Biochemist: The target is a carboxypeptidase-like regulatory domain-containing protein from Flavobacteriaceae.

Target sequence: MKNCKKTTLILLILIFQKSFGQENIITGKVVDNQLTELPMALIKCGSKIIDTTDFSGNFKFKLTPEIKKITIEFIGFDSETITISGNCNVIEVVMLESGIYDFVSLKTAERKRNRRRNKLLPKLYAEAYQKKIFRNEKPCW

Starting minibinder: SPEEERAELIFKIPVGLFAIILLLEMGDPDDPEIRETLAEAERLYEEALETDDPELERKATRVVHKARRVLRQ

Here is the predicted structure of the unmutated complex.
């Protein structure tokens, strides 16, 4: 029970914690509805910007336990929210240009946005895969 | 909170306009559509820093869409 035994236990705890805290890297790619790379898009966790896309539309960040969801934002595009799952380390995203809906309610604008997403996104993800822009035919997220 | 939402929008608009300005500056300087769009984006960037225009988000959206179209040609 002397200080030597406490020091040994503390060192073992630190080594054990270090082993459990191994890094996981999330990578991804963002393209627009023409399948053109979307550079300088913001990758956010809550209000915090954790990365931005490069000129090839690519992003990368270290996954920590606090990061459960990310949002991808760029002015003029509909934001995309992604829930991080343990089996999804490559996040490939198509972002749609926002519609401009003059003189409609927020509820009507949201309905039009959702209809447009349902119509367009499945085809765009399939095309991105066929053109080898994306590695996966369907997003894992 | 409404103040936090305004702060995020104030940030998102100039950041996005700055991004497309950089991309347009990398384009063909002799292309009149690139020059016109760049001038529009620069003017709107300055307006976004100086005014509290409720139409800024709509204006920024239009310029971004135009810039993406022009750069794709």
């Amino acid at each position: 029970m002397k200080n030597c035994k406490k020091t040994t236990l503390i060192l073992l705890i630190l080594i054990f914690q270090k082993s459990f805290g191994q890094e996981n890297i999330i990578t991804g790619k963002v393209v627009d509805n023409q399948l053109t790379e979307l550079p300088m898009a913001l990758i956010k966790c809550g209000s915090k910007i954790i990365d931005t896309t490069d000129f090839s539309g690519n992003f990368k960040f270290k996954l920590t336990p606090e990061i459960k969801k990310i949002t991808i934002e760029f002015i003029g595009f509909d934001s995309e929210t992604i829930t991080i799952s343990g089996n999804c380390n490559v996040i490939e995203v198509v972002m749609l240009e926002s519609g401009i809906y003059d003189f409609v309610s927020l509820k009507t604008a949201e309905r039009k946005r959702n209809r447009r997403r349902n119509k367009l996104l499945p085809k765009l993800y399939a095309e991105a895969y066929q053109k080898k822009i994306f590695r996966n035919e369907k997003p894992c997220w | 909170s409404p103040e936090e939402e305004r702060a995020e929008l104030i940030f998102k608009i100039p950041v996005g306009l700055f991004a497309i300005i950089l991309l347009l500056e990398m384009g063909d300087p002799d292309d009149p559509e690139i020059r016109e769009t760049l001038a529009e984006a620069e003017r709107l960037y300055e307006e976004a820093l100086e005014t509290d225009d409720p139409e800024l988000e709509r204006k920024a959206t239009r310029v971004v869409h135009k810039a993406r179209r022009v750069l794709r040609q």

Structural biologist: Every structure, and every gain, loss or tie, is computed rather than measured.

Biochemist: Is binding predicted to be tighter or looser after Val64→Tyr/His65→Asn in the binder?

Structural biologist: Much looser, with no reliable pose. On helix 3, Val64 rests against the target's Phe74, while His65 hydrogen-bonds to the target's Gly76 backbone and touches Glu97. Tyrosine may crowd the site, or asparagine may fall short; this step cannot separate them.

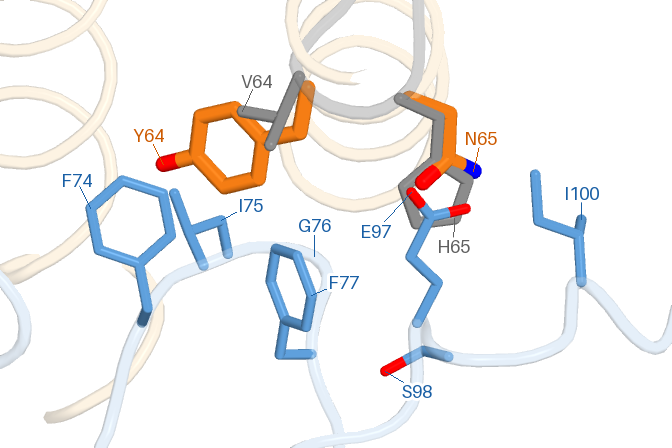
Val64→Tyr/His65→Asn on the earlier pose near the target's Phe74, Gly76 and Glu97, with old side chains gray, new ones orange and target residues blue. Dashes in these pictures mark polar contacts in a single prediction; the text goes by what most predictions agree on, which may be fewer bonds.

Biochemist: Is Arg58→Tyr/His65→Asn a predicted improvement on the running best?

Structural biologist: No, a big step backward, without a trustworthy pose. Arg58, also on helix 3, lies against the target's Ile100 and forms a salt bridge with Asp102. Tyrosine lacks that charge, but replacing His65 could also be responsible.

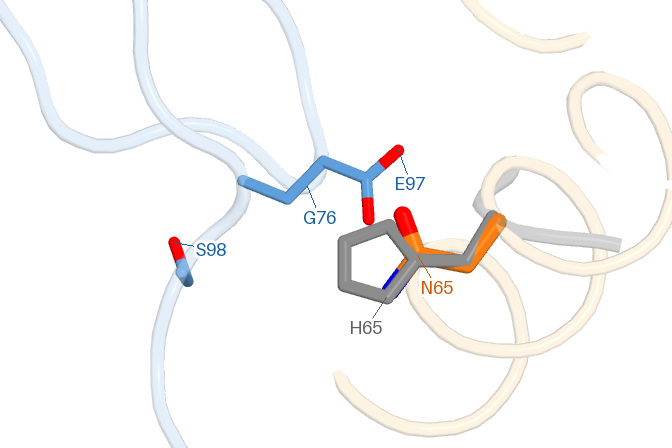
His65→Asn beside the target's Gly76, Glu97 and Ser98.

Biochemist: Does Ala19→Glu/His65→Arg weaken or strengthen the modelled grip?

Structural biologist: Weakens it greatly, leaving the placement uncertain. Ala19 on helix 1 nestles against the target's Met40 and Phe74, probably a poor home for a charge. The histidine is gone too, so the blame stays unassigned.

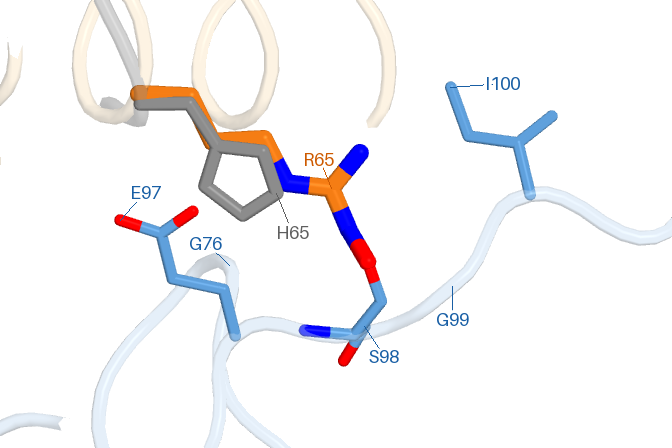
His65→Arg near the target's Gly76, Glu97 and Ile100.

Biochemist: Would you keep Leu17→Glu or drop it?

Structural biologist: Drop it; predicted binding suffers badly, and no dependable pose emerges. Leu17 on helix 1 only grazes the target's Ile75, so contacts explain little. Perhaps it supports the binder's own fold.

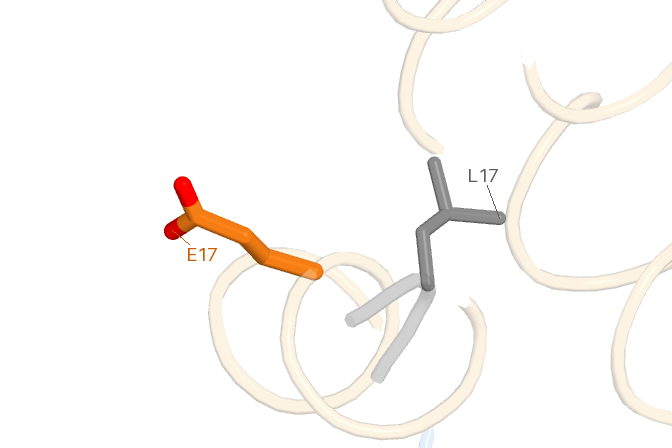
Leu17→Glu on the earlier pose, with no target residue close enough to show.

Biochemist: Is Arg68→Phe expected to bind less well than the running best?

Structural biologist: No, it is expected to bind better, and becomes the running best. Arg68 on helix 3 makes a salt bridge with the target's Asp32, hydrogen-bonds to the Glu37 backbone and touches Leu38. Phenylalanine gives up the polar links and sits against Leu38 and Phe77, suggesting that this patch rewards nonpolar cover. The binder's Arg62 also gains a salt bridge to the target's Asp102.

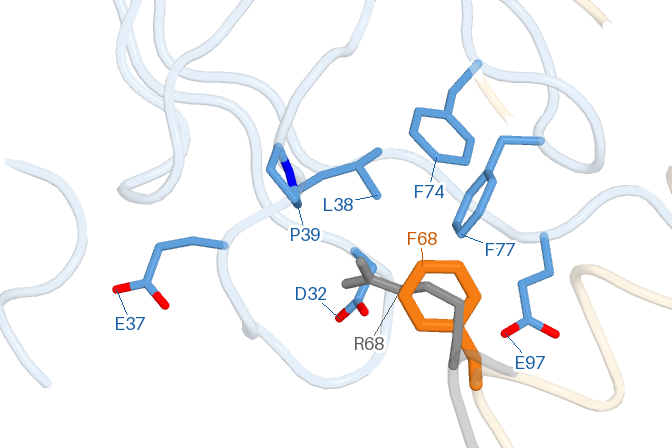
Arg68→Phe among the target's Asp32, Glu37, Leu38 and Phe77.

Biochemist: Would Pro14→Leu hurt the predicted grip?

Structural biologist: Yes, severely, and the pose becomes unreliable. Pro14 on helix 1 has no consistent contact with the target, so the contacts offer no explanation.

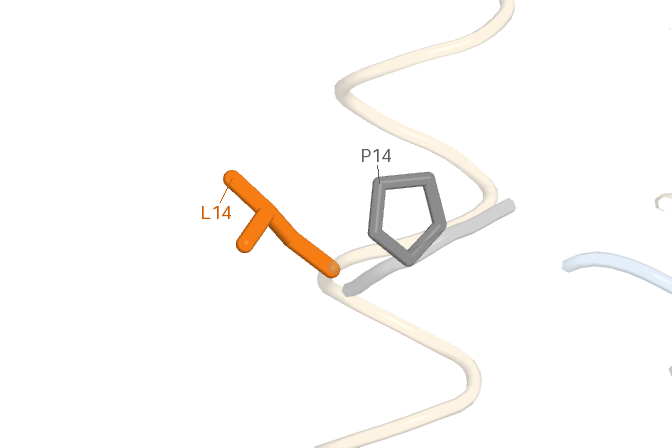
Pro14→Leu on the earlier pose, with no target residue near enough to draw.

Biochemist: Tighter or looser in the prediction after Lys12→Leu/Phe68→Leu?

Structural biologist: Far looser, with no convincing placement. Lys12 on helix 1 lies along the target's Phe74 and Ile75, and Phe68 covers Leu38 and Phe77. Leucine has neither the lysine's reach nor the ring's broad face, and either loss could matter.

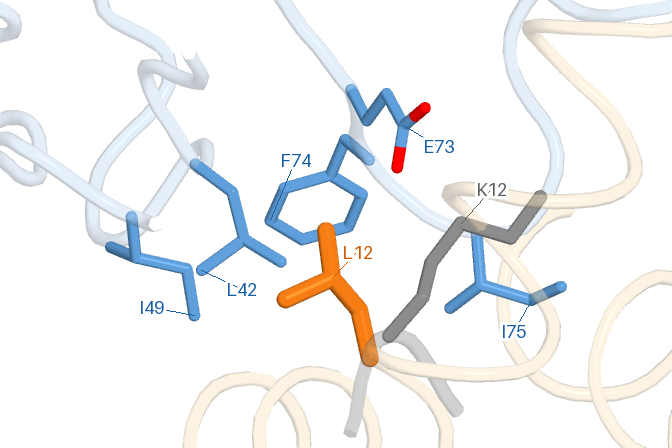
Lys12→Leu on the earlier pose near the target's Glu73, Phe74 and Ile75.

Biochemist: Does Lys12→Arg improve on the running best in the model?

Structural biologist: No, it is a major setback, with the pose in doubt. The charge is preserved, so lysine's slim shape may be what suits the target's Phe74 and Ile75.

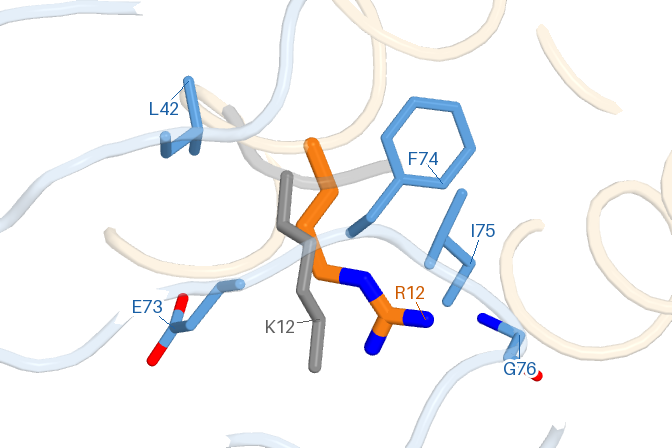
Lys12→Arg on the earlier pose near the target's Leu42, Phe74 and Ile75.

Biochemist: Does Arg43→Ala/Arg62→Lys weaken or strengthen the computed grip?

Structural biologist: Neither; it is essentially unchanged, and the running best stands. Position 43 on helix 2 has no lasting target contact with either residue. On helix 3, Lys62 keeps the arginine's contact with the target's Ile100 but loses the salt bridge to Asp102.

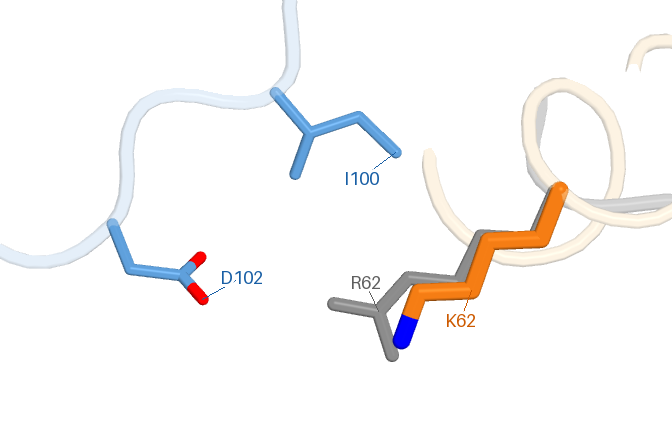
Arg62→Lys beside the target's Ile100 and Asp102.

Biochemist: Keep or drop Leu17→Trp/Leu22→Val?

Structural biologist: Drop it; modelled binding falls steeply, with no credible pose. Leu17 only skims the target's Ile75, while Leu22, further along helix 1, meets Phe55. Tryptophan might disturb the binder's packing, and valine is shorter and less suited to a helix.

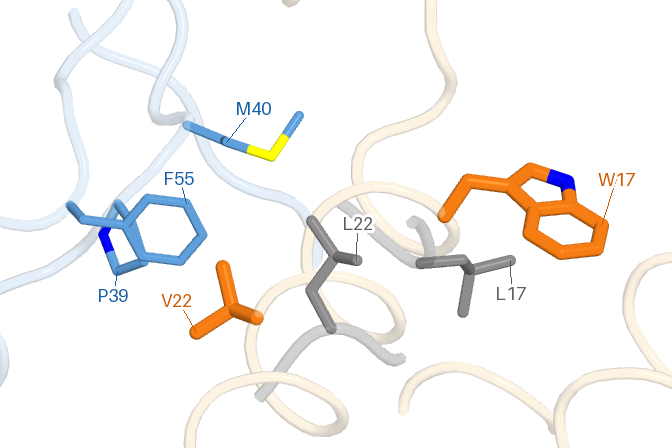
Leu17→Trp/Leu22→Val on the earlier pose near the target's Pro39, Met40 and Phe55.

Biochemist: Is Arg62→Lys alone predicted to bind less well than the running best?

Structural biologist: No, about as well, and it is not carried forward. Again the contact with the target's Ile100 survives and the Asp102 salt bridge goes, so that bridge looks dispensable.

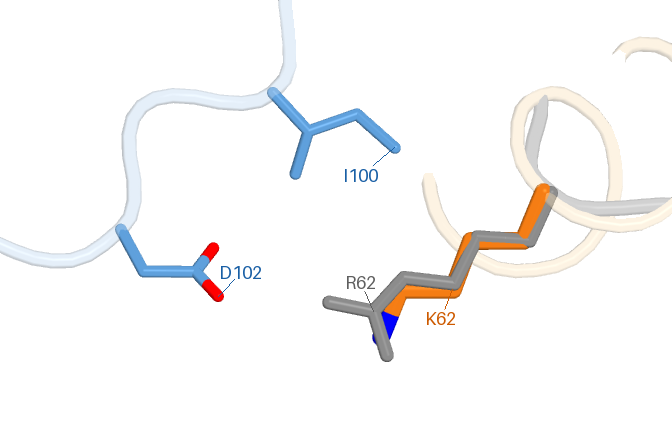
Arg62→Lys with the target's Ile100 and Asp102.

Biochemist: Would Leu23→Ile/Ala60→Leu hurt the modelled grip?

Structural biologist: Yes, heavily, and the placement is unclear. Leu23 on helix 1 touches the target's Pro39 and Phe55, and Ala60 on helix 3 touches Ile75. Isoleucine's branching near the backbone or the extra bulk at 60 could spoil the fit.

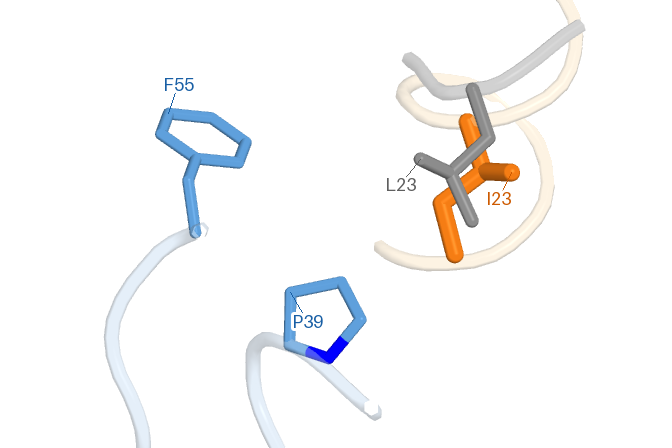
Leu23→Ile beside the target's Pro39 and Phe55.

Biochemist: Tighter or looser predicted binding after His65→Thr?

Structural biologist: Much looser. Threonine loses the hydrogen bond and packing with the target's Gly76 and only brushes Glu97. Elsewhere, the binder's Phe11 picks up the target's Ile49, and Arg62 loses Asp102. This lone mutation suggests that histidine's shape and backbone bond matter, consistent with the earlier asparagine and arginine variants.

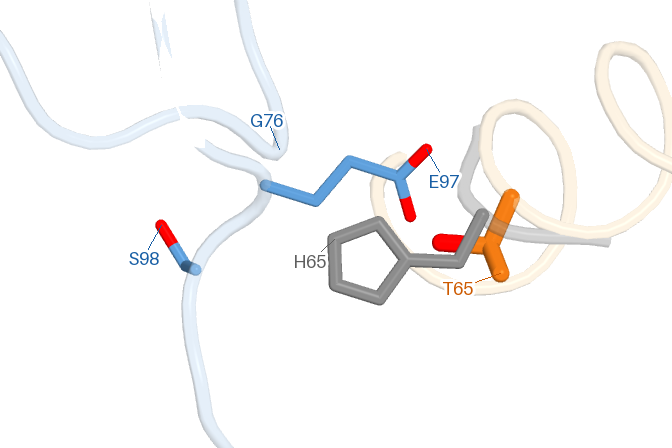
His65→Thr near the target's Gly76, Glu97 and Ser98.

Biochemist: Is Pro14→Leu/Gly27→Ala a predicted improvement on the running best?

Structural biologist: Yes, an improvement, and both mutations are carried forward. Neither position 14 nor loop position 27 contacts the target consistently, before or after. However, the binder's Phe11 now meets the target's Leu42 and Ile49, while Arg62 loses its Asp102 bridge. Pro14→Leu fares badly alone, so Ala27 changes the outcome, perhaps by stiffening the loop. Whether it would help by itself is unknown.

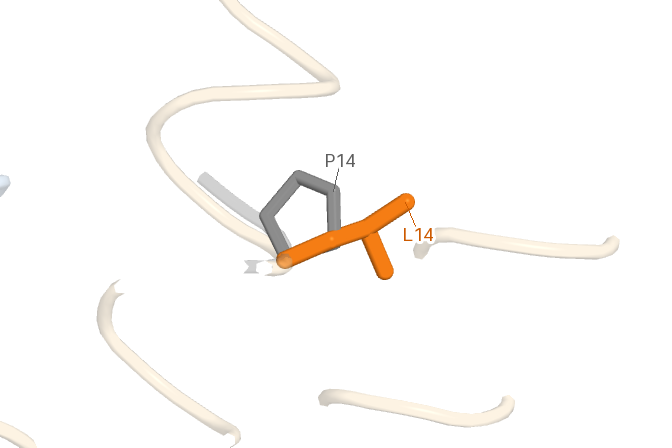
Pro14→Leu, with no target residue close enough to show.

Biochemist: Does Ala60→Trp weaken or strengthen the expected grip?

Structural biologist: Weakens it sharply. Alanine now only grazes the target's Ile75, whereas tryptophan presses against it. The binder's Lys12 trades packing on the target's Glu73 and Phe74 for a salt bridge to Glu73, and Glu8 loses its hydrogen bond to the target's Ser47. Arg62 regains the target's Asp102 and Val64 reaches Gly76, but the bulky ring may be unseating helix 1.

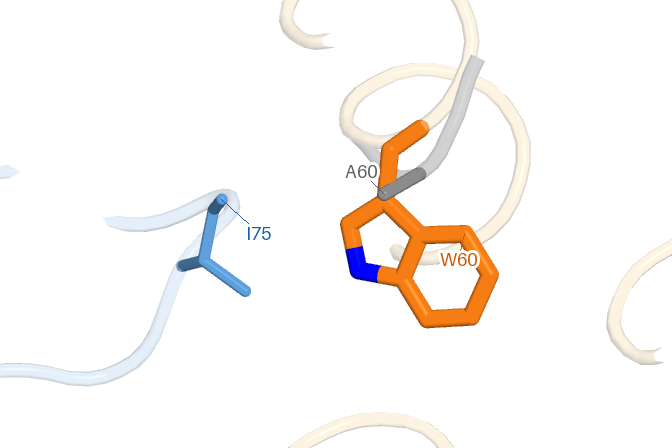
Ala60→Trp beside the target's Ile75.

Biochemist: Would you keep Leu23→Ile/Ala60→Glu?

Structural biologist: Drop it; computed binding is far poorer, with no reliable pose. Leu23 rests on the target's Pro39, and Ala60 lies close to Ile75. Every larger residue tried at 60 accompanies a loss, suggesting limited room, though Ile23 could contribute here.

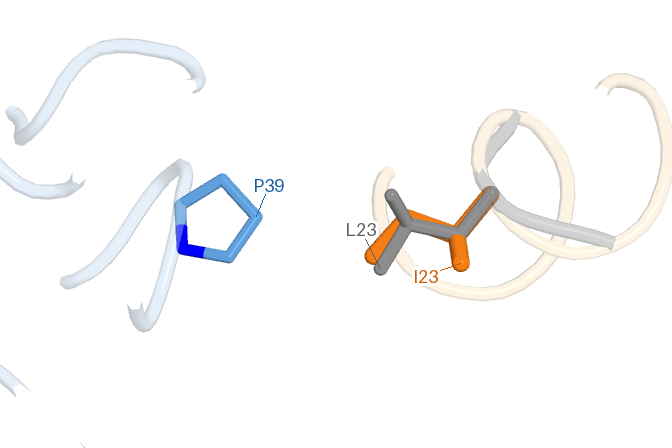
Leu23→Ile on the earlier pose beside the target's Pro39.

Biochemist: Is Phe11→Leu/Arg72→Lys expected to bind less well than the running best?

Structural biologist: No, about as well, so the running best stays. On helix 1, Leu11 keeps the target's Ile49 but loses Leu42. At the end of helix 3, Lys72 keeps the target's Gln34 and adds Thr36 and a salt bridge to Asp32. Elsewhere, Glu8 settles against the target's Ser47, Arg62 recovers Asp102, and Leu22 loses Phe55. The gains and losses may cancel.

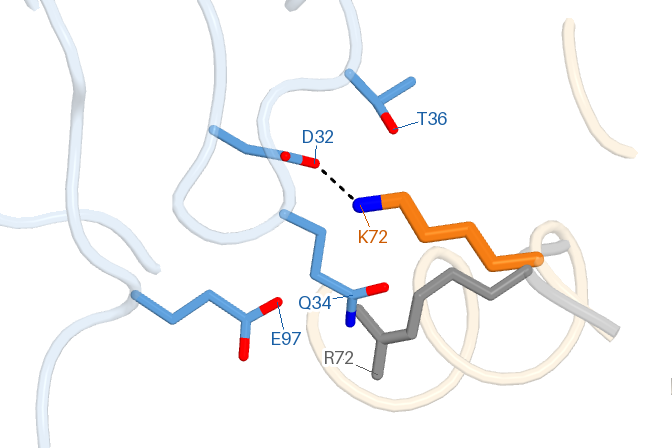
Arg72→Lys near the target's Asp32, Gln34 and Thr36.

Biochemist: Would Glu8→Gly/Ile13→Phe hurt the predicted grip?

Structural biologist: Yes, greatly, and the binder adopts a different pose. Glu8 forms a salt bridge with the target's Lys44 and a hydrogen bond with Ser47, while Ile13 touches Ile75. Neither replacement holds a target contact. Glycine removes the polar anchor and may loosen helix 1, while phenylalanine may not fit.

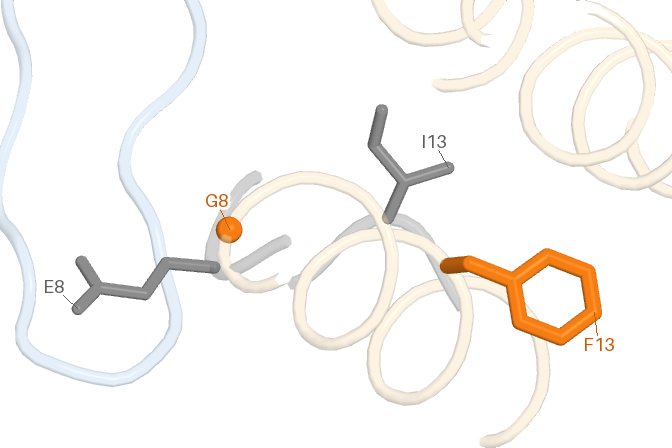
Glu8→Gly/Ile13→Phe with the old binder laid onto the new pose and no target residue near enough to draw.

Biochemist: Tighter or looser in the model after Lys12→Trp/Val15→Ile?

Structural biologist: Far looser, and the pose shifts. Lys12 fits among the target's Leu42, Glu73, Phe74 and Ile75, and Val15 meets Met40 and Leu42. Trp12 merely brushes the target's Ile15, and the binder's own Ile15 makes no lasting contact. Glu8 also loses the target's Lys44 and Ser47, and Phe11 loses Leu42. Either enlargement could displace the helix.

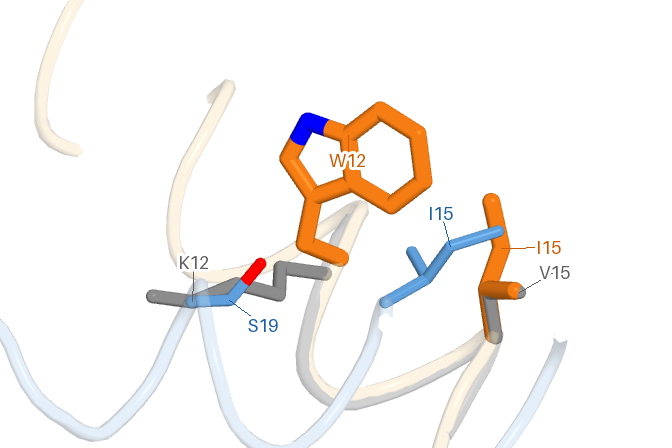
Lys12→Trp/Val15→Ile near the target's Ile15 and Ser19, with the old binder laid onto the new pose.

Biochemist: Which design is best overall?

Structural biologist: The one carrying Pro14→Leu/Gly27→Ala/Arg68→Phe. It is predicted to bind far better than the start, with a confidently modelled interface.

Final sequence: SPEEERAELIFKILVGLFAIILLLEMADPDDPEIRETLAEAERLYEEALETDDPELERKATRVVHKAFRVLRQ

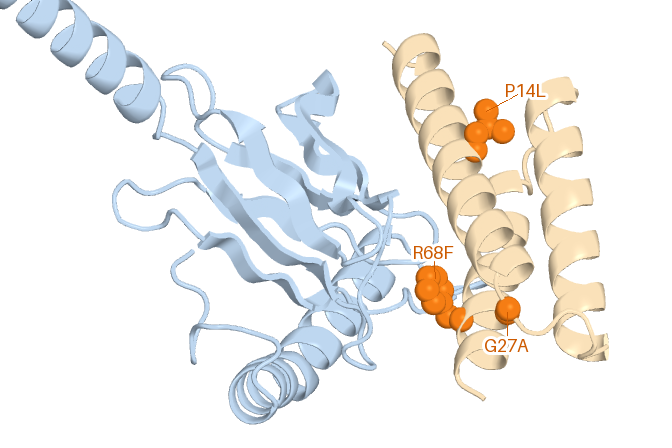
The whole final complex, with the target pale blue, the binder pale orange and side chains that differ from the start as orange spheres.

Biochemist: What does this target want from a binder?

Structural biologist: The predictions favor a closely fitted, largely nonpolar face with a few polar anchors. On helix 1, they favor slim Lys12 and Ile13 at the target's Ile75, compact Val15 and Ala19 by Met40, and hydrophobic residues at 11, 18, 22, 23 and 26 over Leu42, Ile49, Met40, Pro39 and Phe55. Acidic Glu8 pairs with the target's Lys44. Several of these are tested only in pairs, and 18 and 26 not at all.

On helix 3, they favor His65 bonded to the target's Gly76 backbone, aromatic Phe68 over Leu38, Phe74 and Phe77, and a small residue at 60. Arg58 pairs with the target's Asp102, and Thr61 rests on Gly76 and Ile100. Positions 62 and 72 appear to tolerate lysine.

They disfavor replacing Lys12 or His65, bulk at 60, charge at 17, and Leu14 without Ala27. An added salt bridge is no guarantee of better predicted binding.